The target was a putative membrane protein from Chromatiaceae, possibly just one domain of it: MAELKRNGLVTAMLALILTASVTWASDDAERARTLTESGKILPLEQLIAVARQHKPGTLIEAELDWDPEHGVAIYELLMLSEDGELWELEFDARSGELREVERDD

The starting design was a 93-residue minibinder: SRYERAILSLKNAFNYSVGNANPSKAEYDRAKKAYDDFVKAANDYDAKDKDTLKALKAANRELIRAFGKGAFKPYVDLIIETSGNIIAVLLSQ

In silico complex, binder last:
Amino acid sequence: MAELKRNGLVTAMLALILTASVTWASDDAERARTLTESGKILPLEQLIAVARQHKPGTLIEAELDWDPEHGVAIYELLMLSEDGELWELEFDARSGELREVERDD
Amino acid sequence: SRYERAILSLKNAFNYSVGNANPSKAEYDRAKKAYDDFVKAANDYDAKDKDTLKALKAANRELIRAFGKGAFKPYVDLIIETSGNIIAVLLSQ
């Protein structure tokens, strides 16, 4: 086991998890940043907060599906809930409306 | 290398978890298979082949599921951290 202090371990885990989530959607991350800065979509951090209200736990993955020509603007968040289930939550990236909650089996 | 150290960290995390969790046979078998599958998917990762990233993500989800309930639950955050670091290392290259 790593010999990090608890505070250092938690900080490292949060930074690593966030980095891994952003890295897994790296193309999506750059696009999401640009779209957020221009006000076309909500910040990912806001949707993470909402996702935790619905499924308290740990964010595992984040993705942005962006295809405005076909009306697609969706954040997909994968959450590990405190009861040990993986959940996919889909949000309208413009309004922040939670559109779908589905257990990832 | 960074990758080899990341793999070793996950191996140590898995072994620590097994040694301390006192899992049932079914819990151990599931976690062991998920761990082995994840390591294989990590070793098979190829940035030029999108299917290998999809497989790696799927294997990571299965590993987290195996640790998300039961005897391994106290160790799930450690597994998330160590498997996530492997993925981060692979994607950074």

The site lay on the target's strands, where I60, L78, L80 and L86 formed a hydrophobic patch among acidic residues, including E61, E85 and, in a loop, D104 and D105. The binder met it with helices 3 and 4 and the loop between them. All structures and outcomes here were computational predictions, with binding judged from a modelled interface and never measured.

The first mutant carried E81A, in helix 4, where the glutamate only grazed target L16. Predicted affinity was essentially unchanged, and the starting design remained the baseline, the best design so far and the parent of the next mutant. The alanine made no lasting contact, so the glutamate had probably contributed little.

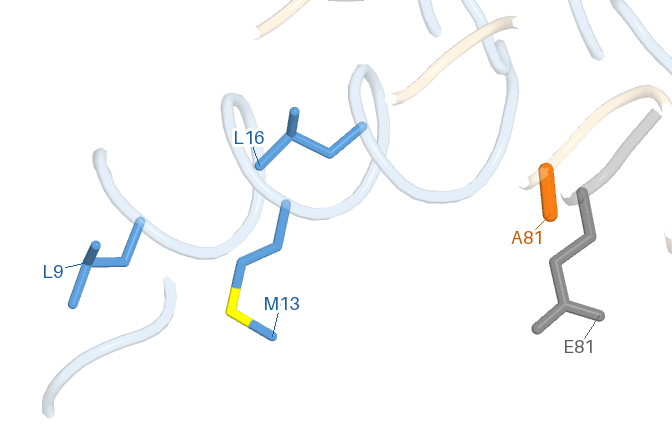
E81A, with the old side chain in gray, the new one in orange, and target L9, M13 and L16 in blue. Throughout, dashed lines are the polar contacts of just the one model drawn; the description keeps to bonds found in a majority of the models.

I80T replaced a helix 4 isoleucine that rested against target I60. It ranked worse. The binder shifted, the threonine settled against target L80 instead, and binder R61 lost its salt bridge to target E88. A smaller, polar side chain was probably a poorer cover for the hydrophobic patch.

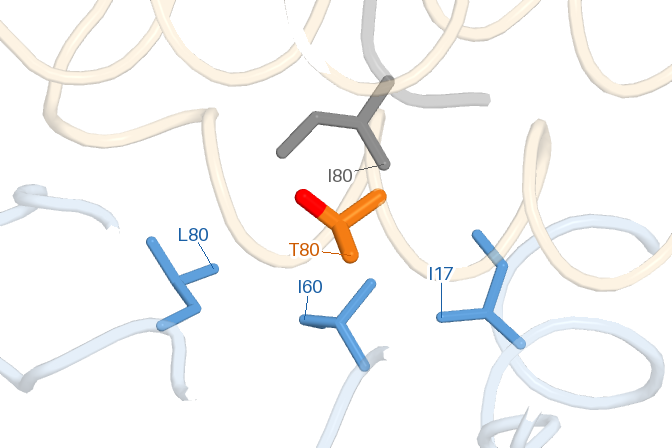
I80T with target I17, I60 and L80.

G68A/T82A changed a helix 3 glycine that brushed target D83 and G84, and a helix 4 threonine with no stable partner on the target. The pair was favored by the calculation and became the baseline. In a shifted pose, A68 sat against target G84, A82 stayed out of contact, and binder R61 no longer lay against target L86 or D104. Alanine may have filled a small gap at 68 or steadied either helix, but the two mutations were not tested separately.

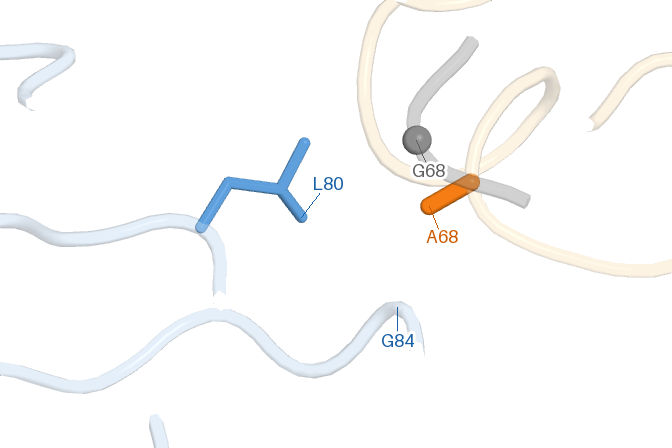
G68A with target L80 and G84.

R65H altered a helix 3 arginine that lay against target L86 and D105 and held D104 through both a salt bridge and a hydrogen bond to its backbone. Predicted affinity was lower. The pose moved, and the histidine retained only L86. Shorter and mostly neutral, it presumably lacked the reach and charge to engage the target's acidic tail.

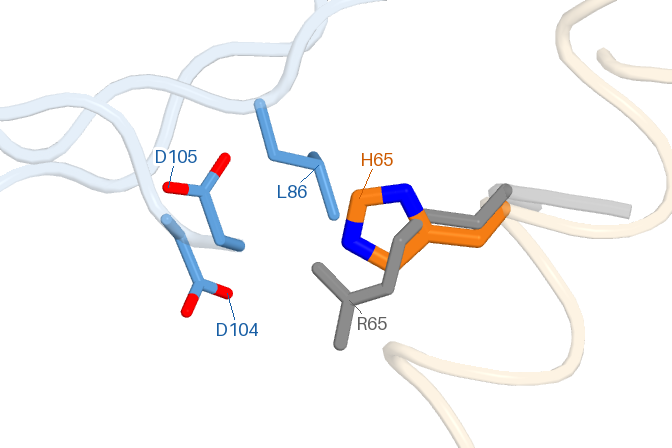
R65H with target L86, D104 and D105.

Next, A68W put tryptophan in place of the alanine resting on target G84. This was strongly disfavored by the calculation. The ring touched target L80, E82, D83 and G84, but the binder moved, breaking the salt bridge from its K69 to target E85 and the hydrogen bond from its K73 to the backbone of target E82. The added bulk seemed to gain contacts at the expense of the neighboring binder loop.

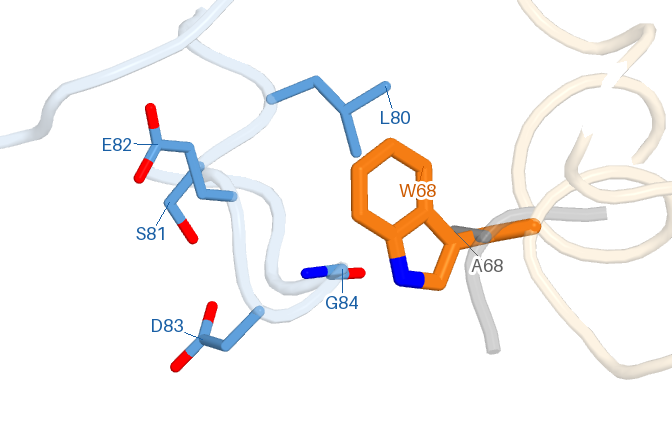
A68W with target L80, S81, E82, D83 and G84.

N60R changed a helix 3 asparagine that just reached target I60. Predicted affinity was higher, and the mutation joined G68A/T82A in the baseline. The arginine formed a hydrogen bond to the backbone of target I60 while the other contacts held. Its length probably brought a donor within range of the main chain, and its charge may also have suited the acidic surroundings.

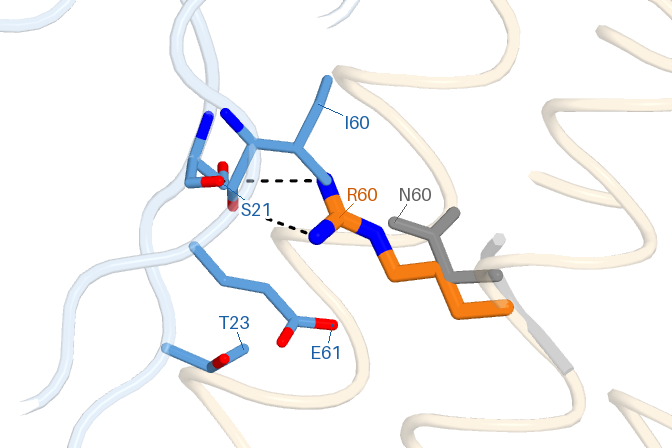
N60R with target S21, T23, I60 and E61.

In R61K/E81W, the outgoing helix 3 arginine had paired with target E61 and leaned on L78, while the glutamate had skimmed target S21. The mutant ranked worse. In an altered pose, the lysine touched target L78 and L86 and paired with D104 instead of E61, and the tryptophan met target A20. Positive charge alone may not have reproduced arginine's geometry, although the tryptophan could also have been responsible.

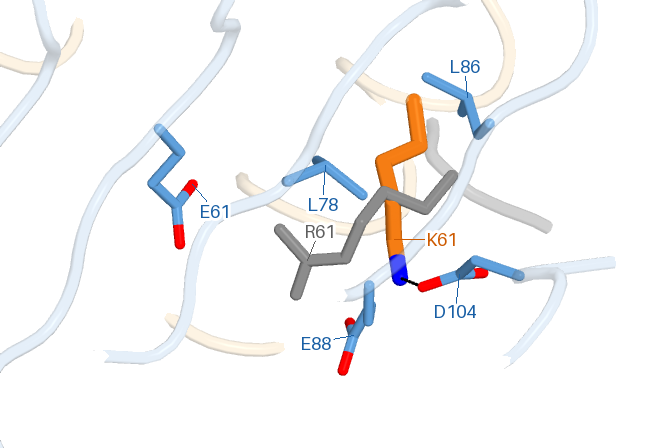
R61K with target E61, L78, L86, E88 and D104.

L91Q replaced a leucine late in helix 4 that lightly touched target W24. It was predicted to be tolerated, without any gain, and was not kept. The glutamine made a hydrogen bond to the backbone of W24, which perhaps only repaid the cost of giving up bonds to water.

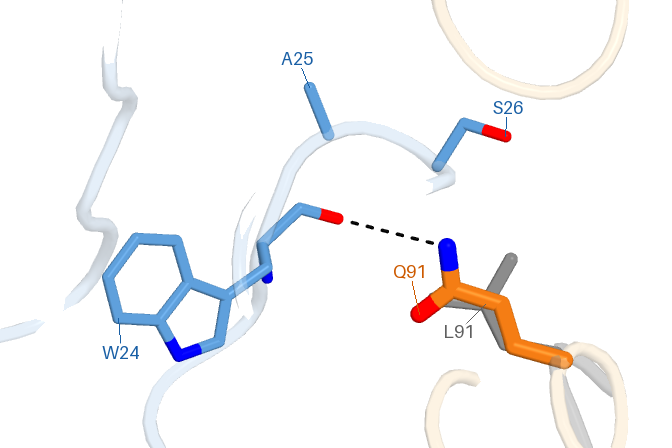
L91Q with target W24, A25 and S26.

A68M/D77E changed the alanine on target G84 together with a helix 4 aspartate in marginal contact with target T58. Predicted affinity was much lower. The methionine reached target L80, E85 and L86, and the glutamate found no steady partner. As the binder shifted, its I64 came off target L80 and its K69 no longer nestled against target G84 and E85. The resemblance to A68W suggested crowding at 68, though D77E could not be excluded.

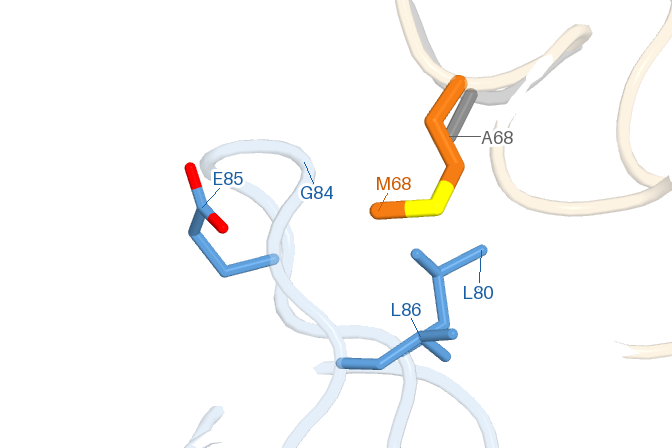
A68M with target L80, G84, E85 and L86, the old binder superposed on the new pose.

A68Q/K69S altered the same alanine and the adjacent loop lysine, which lay over target G84 and E85 and formed a salt bridge with the latter. The combination was predicted to be severely damaging. The binder could not be placed reliably, so there were no new contacts to interpret. A longer side chain at 68 and the loss of a charge pair were both plausible causes.

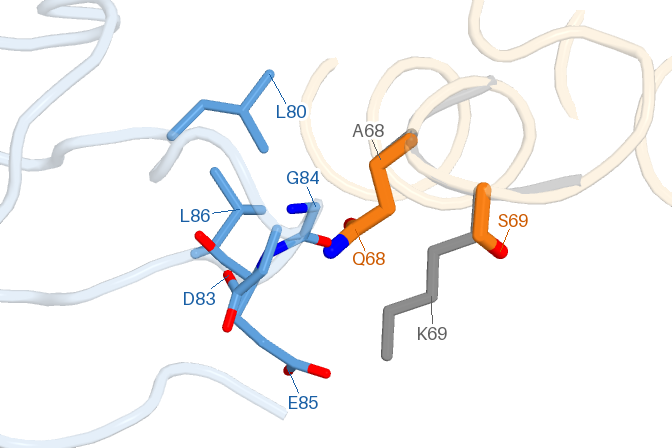
A68Q/K69S superposed on the baseline pose, with target L80, D83, G84, E85 and L86.

R61E reversed the charge of the arginine that paired with target E61 and rested on L78. It ranked far worse. The new glutamate still touched L78, but sat close to the carboxylates of target E61 and D104. Repulsion was the likely cause, and a new salt bridge from binder K57 to target E61 evidently did not compensate.

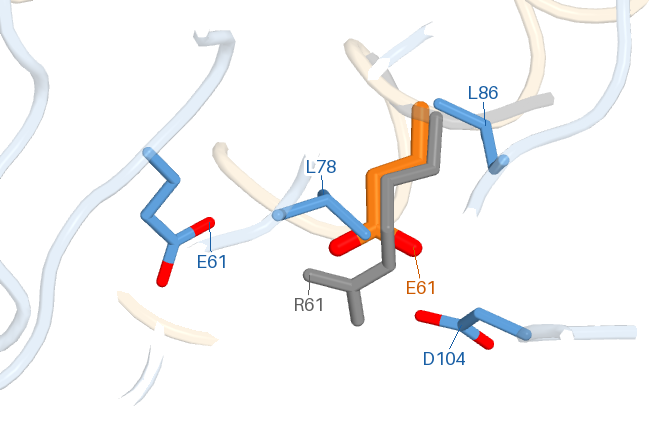
Binder R61E with target E61, L78, L86 and D104.

I87F enlarged a helix 4 residue that had no persistent contact with the target. Predicted affinity stayed about level, and the baseline was retained. The ring lay against target T23 and A25, binder K57 also reached A25, and binder R61 gained a salt bridge to target D104. These added contacts did not explain the flat result.

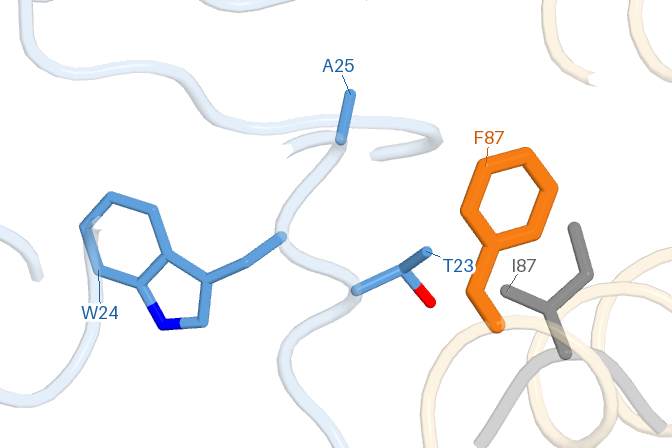
I87F with target T23, W24 and A25.

N85E introduced a charge at another helix 4 position that did not engage the target. The calculation was indifferent to it, and it was not carried forward. The glutamate also stayed clear, presumably too far from the acidic site to be repelled.

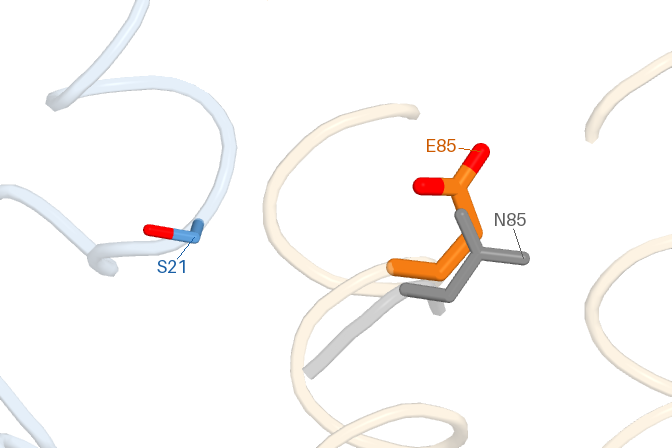
Binder N85E with target S21.

K57E/I87M changed a helix 3 lysine, which in this baseline only brushed target E61, and the unengaged isoleucine at 87. The calculation disfavored the pair. The pose shifted, with the methionine against target T23 and binder R60 hydrogen-bonded to the same threonine, while the glutamate skirted target A25 and E61. Negative charge near an acidic surface was a reasonable suspect, but neither mutation was tested alone.

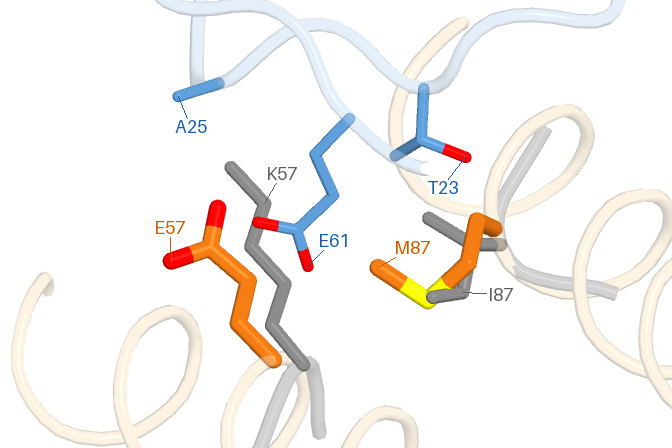
K57E/I87M with target T23, A25 and E61.

In R65N/K69L, the original arginine had touched target L86 and D105 and paired with D104, and the lysine had covered target G84 and paired with E85. Predicted affinity fell steeply, and no trustworthy pose emerged. Neither replacement could form a salt bridge, so the binder had probably lost much of its attraction to this acidic edge.

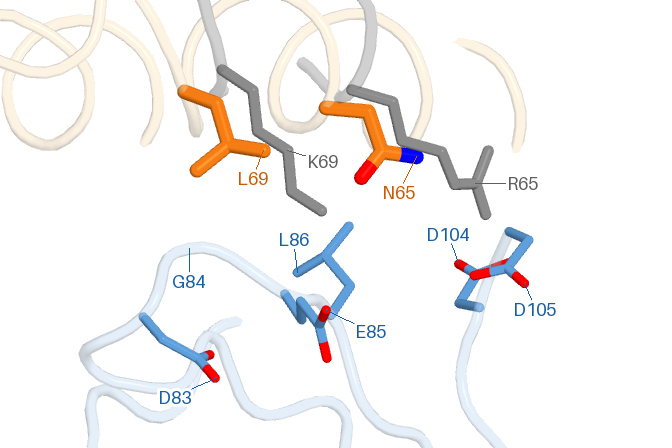
R65N/K69L with target D83, G84, E85, L86, D104 and D105.

N85S shortened the helix 4 asparagine that lacked a stable target contact. It ranked alongside the baseline, which stayed in place. Serine found no partner either, consistent with a position outside the interface.

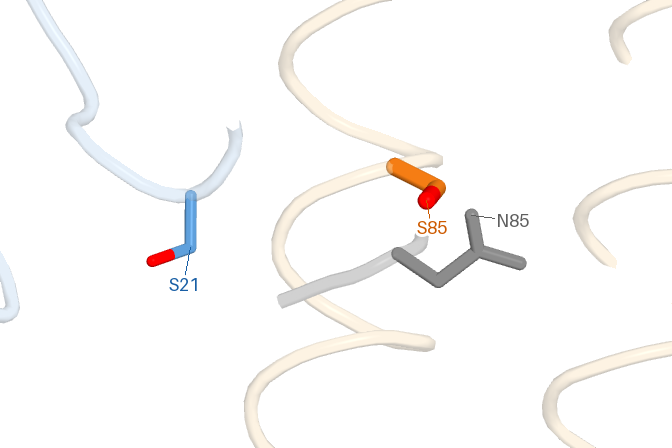
Binder N85S with target S21.

R61G/L91A replaced the arginine that engaged target E61 and L78, and the leucine that grazed target W24. The mutant was heavily disfavored by the calculation. The glycine scarcely reached target L86, and the alanine held no contact. Although binder K57 paired with target E61 in the shifted pose, binder R60 and I64 both let go of target I60. Given the other mutants at 61 and 91, losing the arginine was the likelier cause, perhaps compounded by glycine loosening the helix, but the pair did not isolate it.

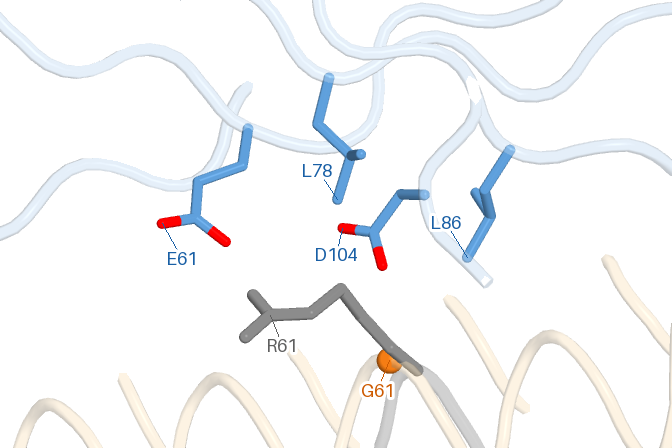
R61G with target E61, L78, L86 and D104.

The best design was N60R/G68A/T82A, which ranked far better than the start and had a confidently predicted interface: SRYERAILSLKNAFNYSVGNANPSKAEYDRAKKAYDDFVKAANDYDAKDKDTLKALKAARRELIRAFAKGAFKPYVDLIIEASGNIIAVLLSQ

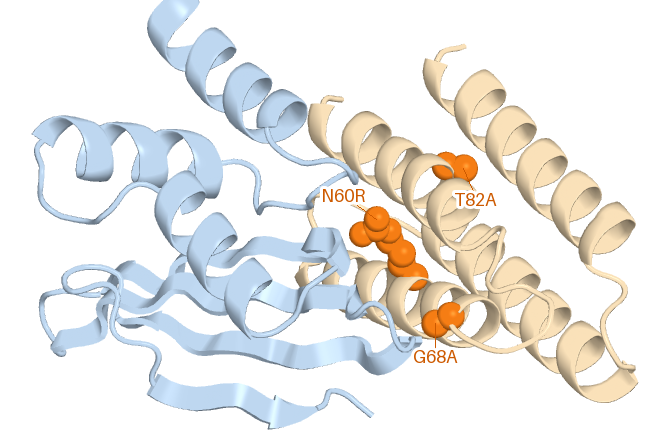
The final complex, with the target in pale blue, the binder in pale orange, and side chains that differ from the start as orange spheres.

Taken together, the predictions favored a hydrophobic center bordered by long, basic side chains. Binder I64 and I80 covered target I60, with I64 also reaching target L80. Around them, binder R61, R65 and K69 paired with target E61, D104 and E85, respectively, while binder R60 and K73 hydrogen-bonded to the backbone at target I60 and E82. At binder position 68, facing target G84, the calculation preferred a small alanine, which had arrived together with A82.

It disfavored mutants with bulk at binder position 68, a small polar residue at 80, an acid at 57 or 61, or replacements for the basic residues at 61, 65 and 69, although several of these were seen only in pairs. Single mutations at 81, 85, 87 and 91 left predicted affinity about the same, even when they added contacts.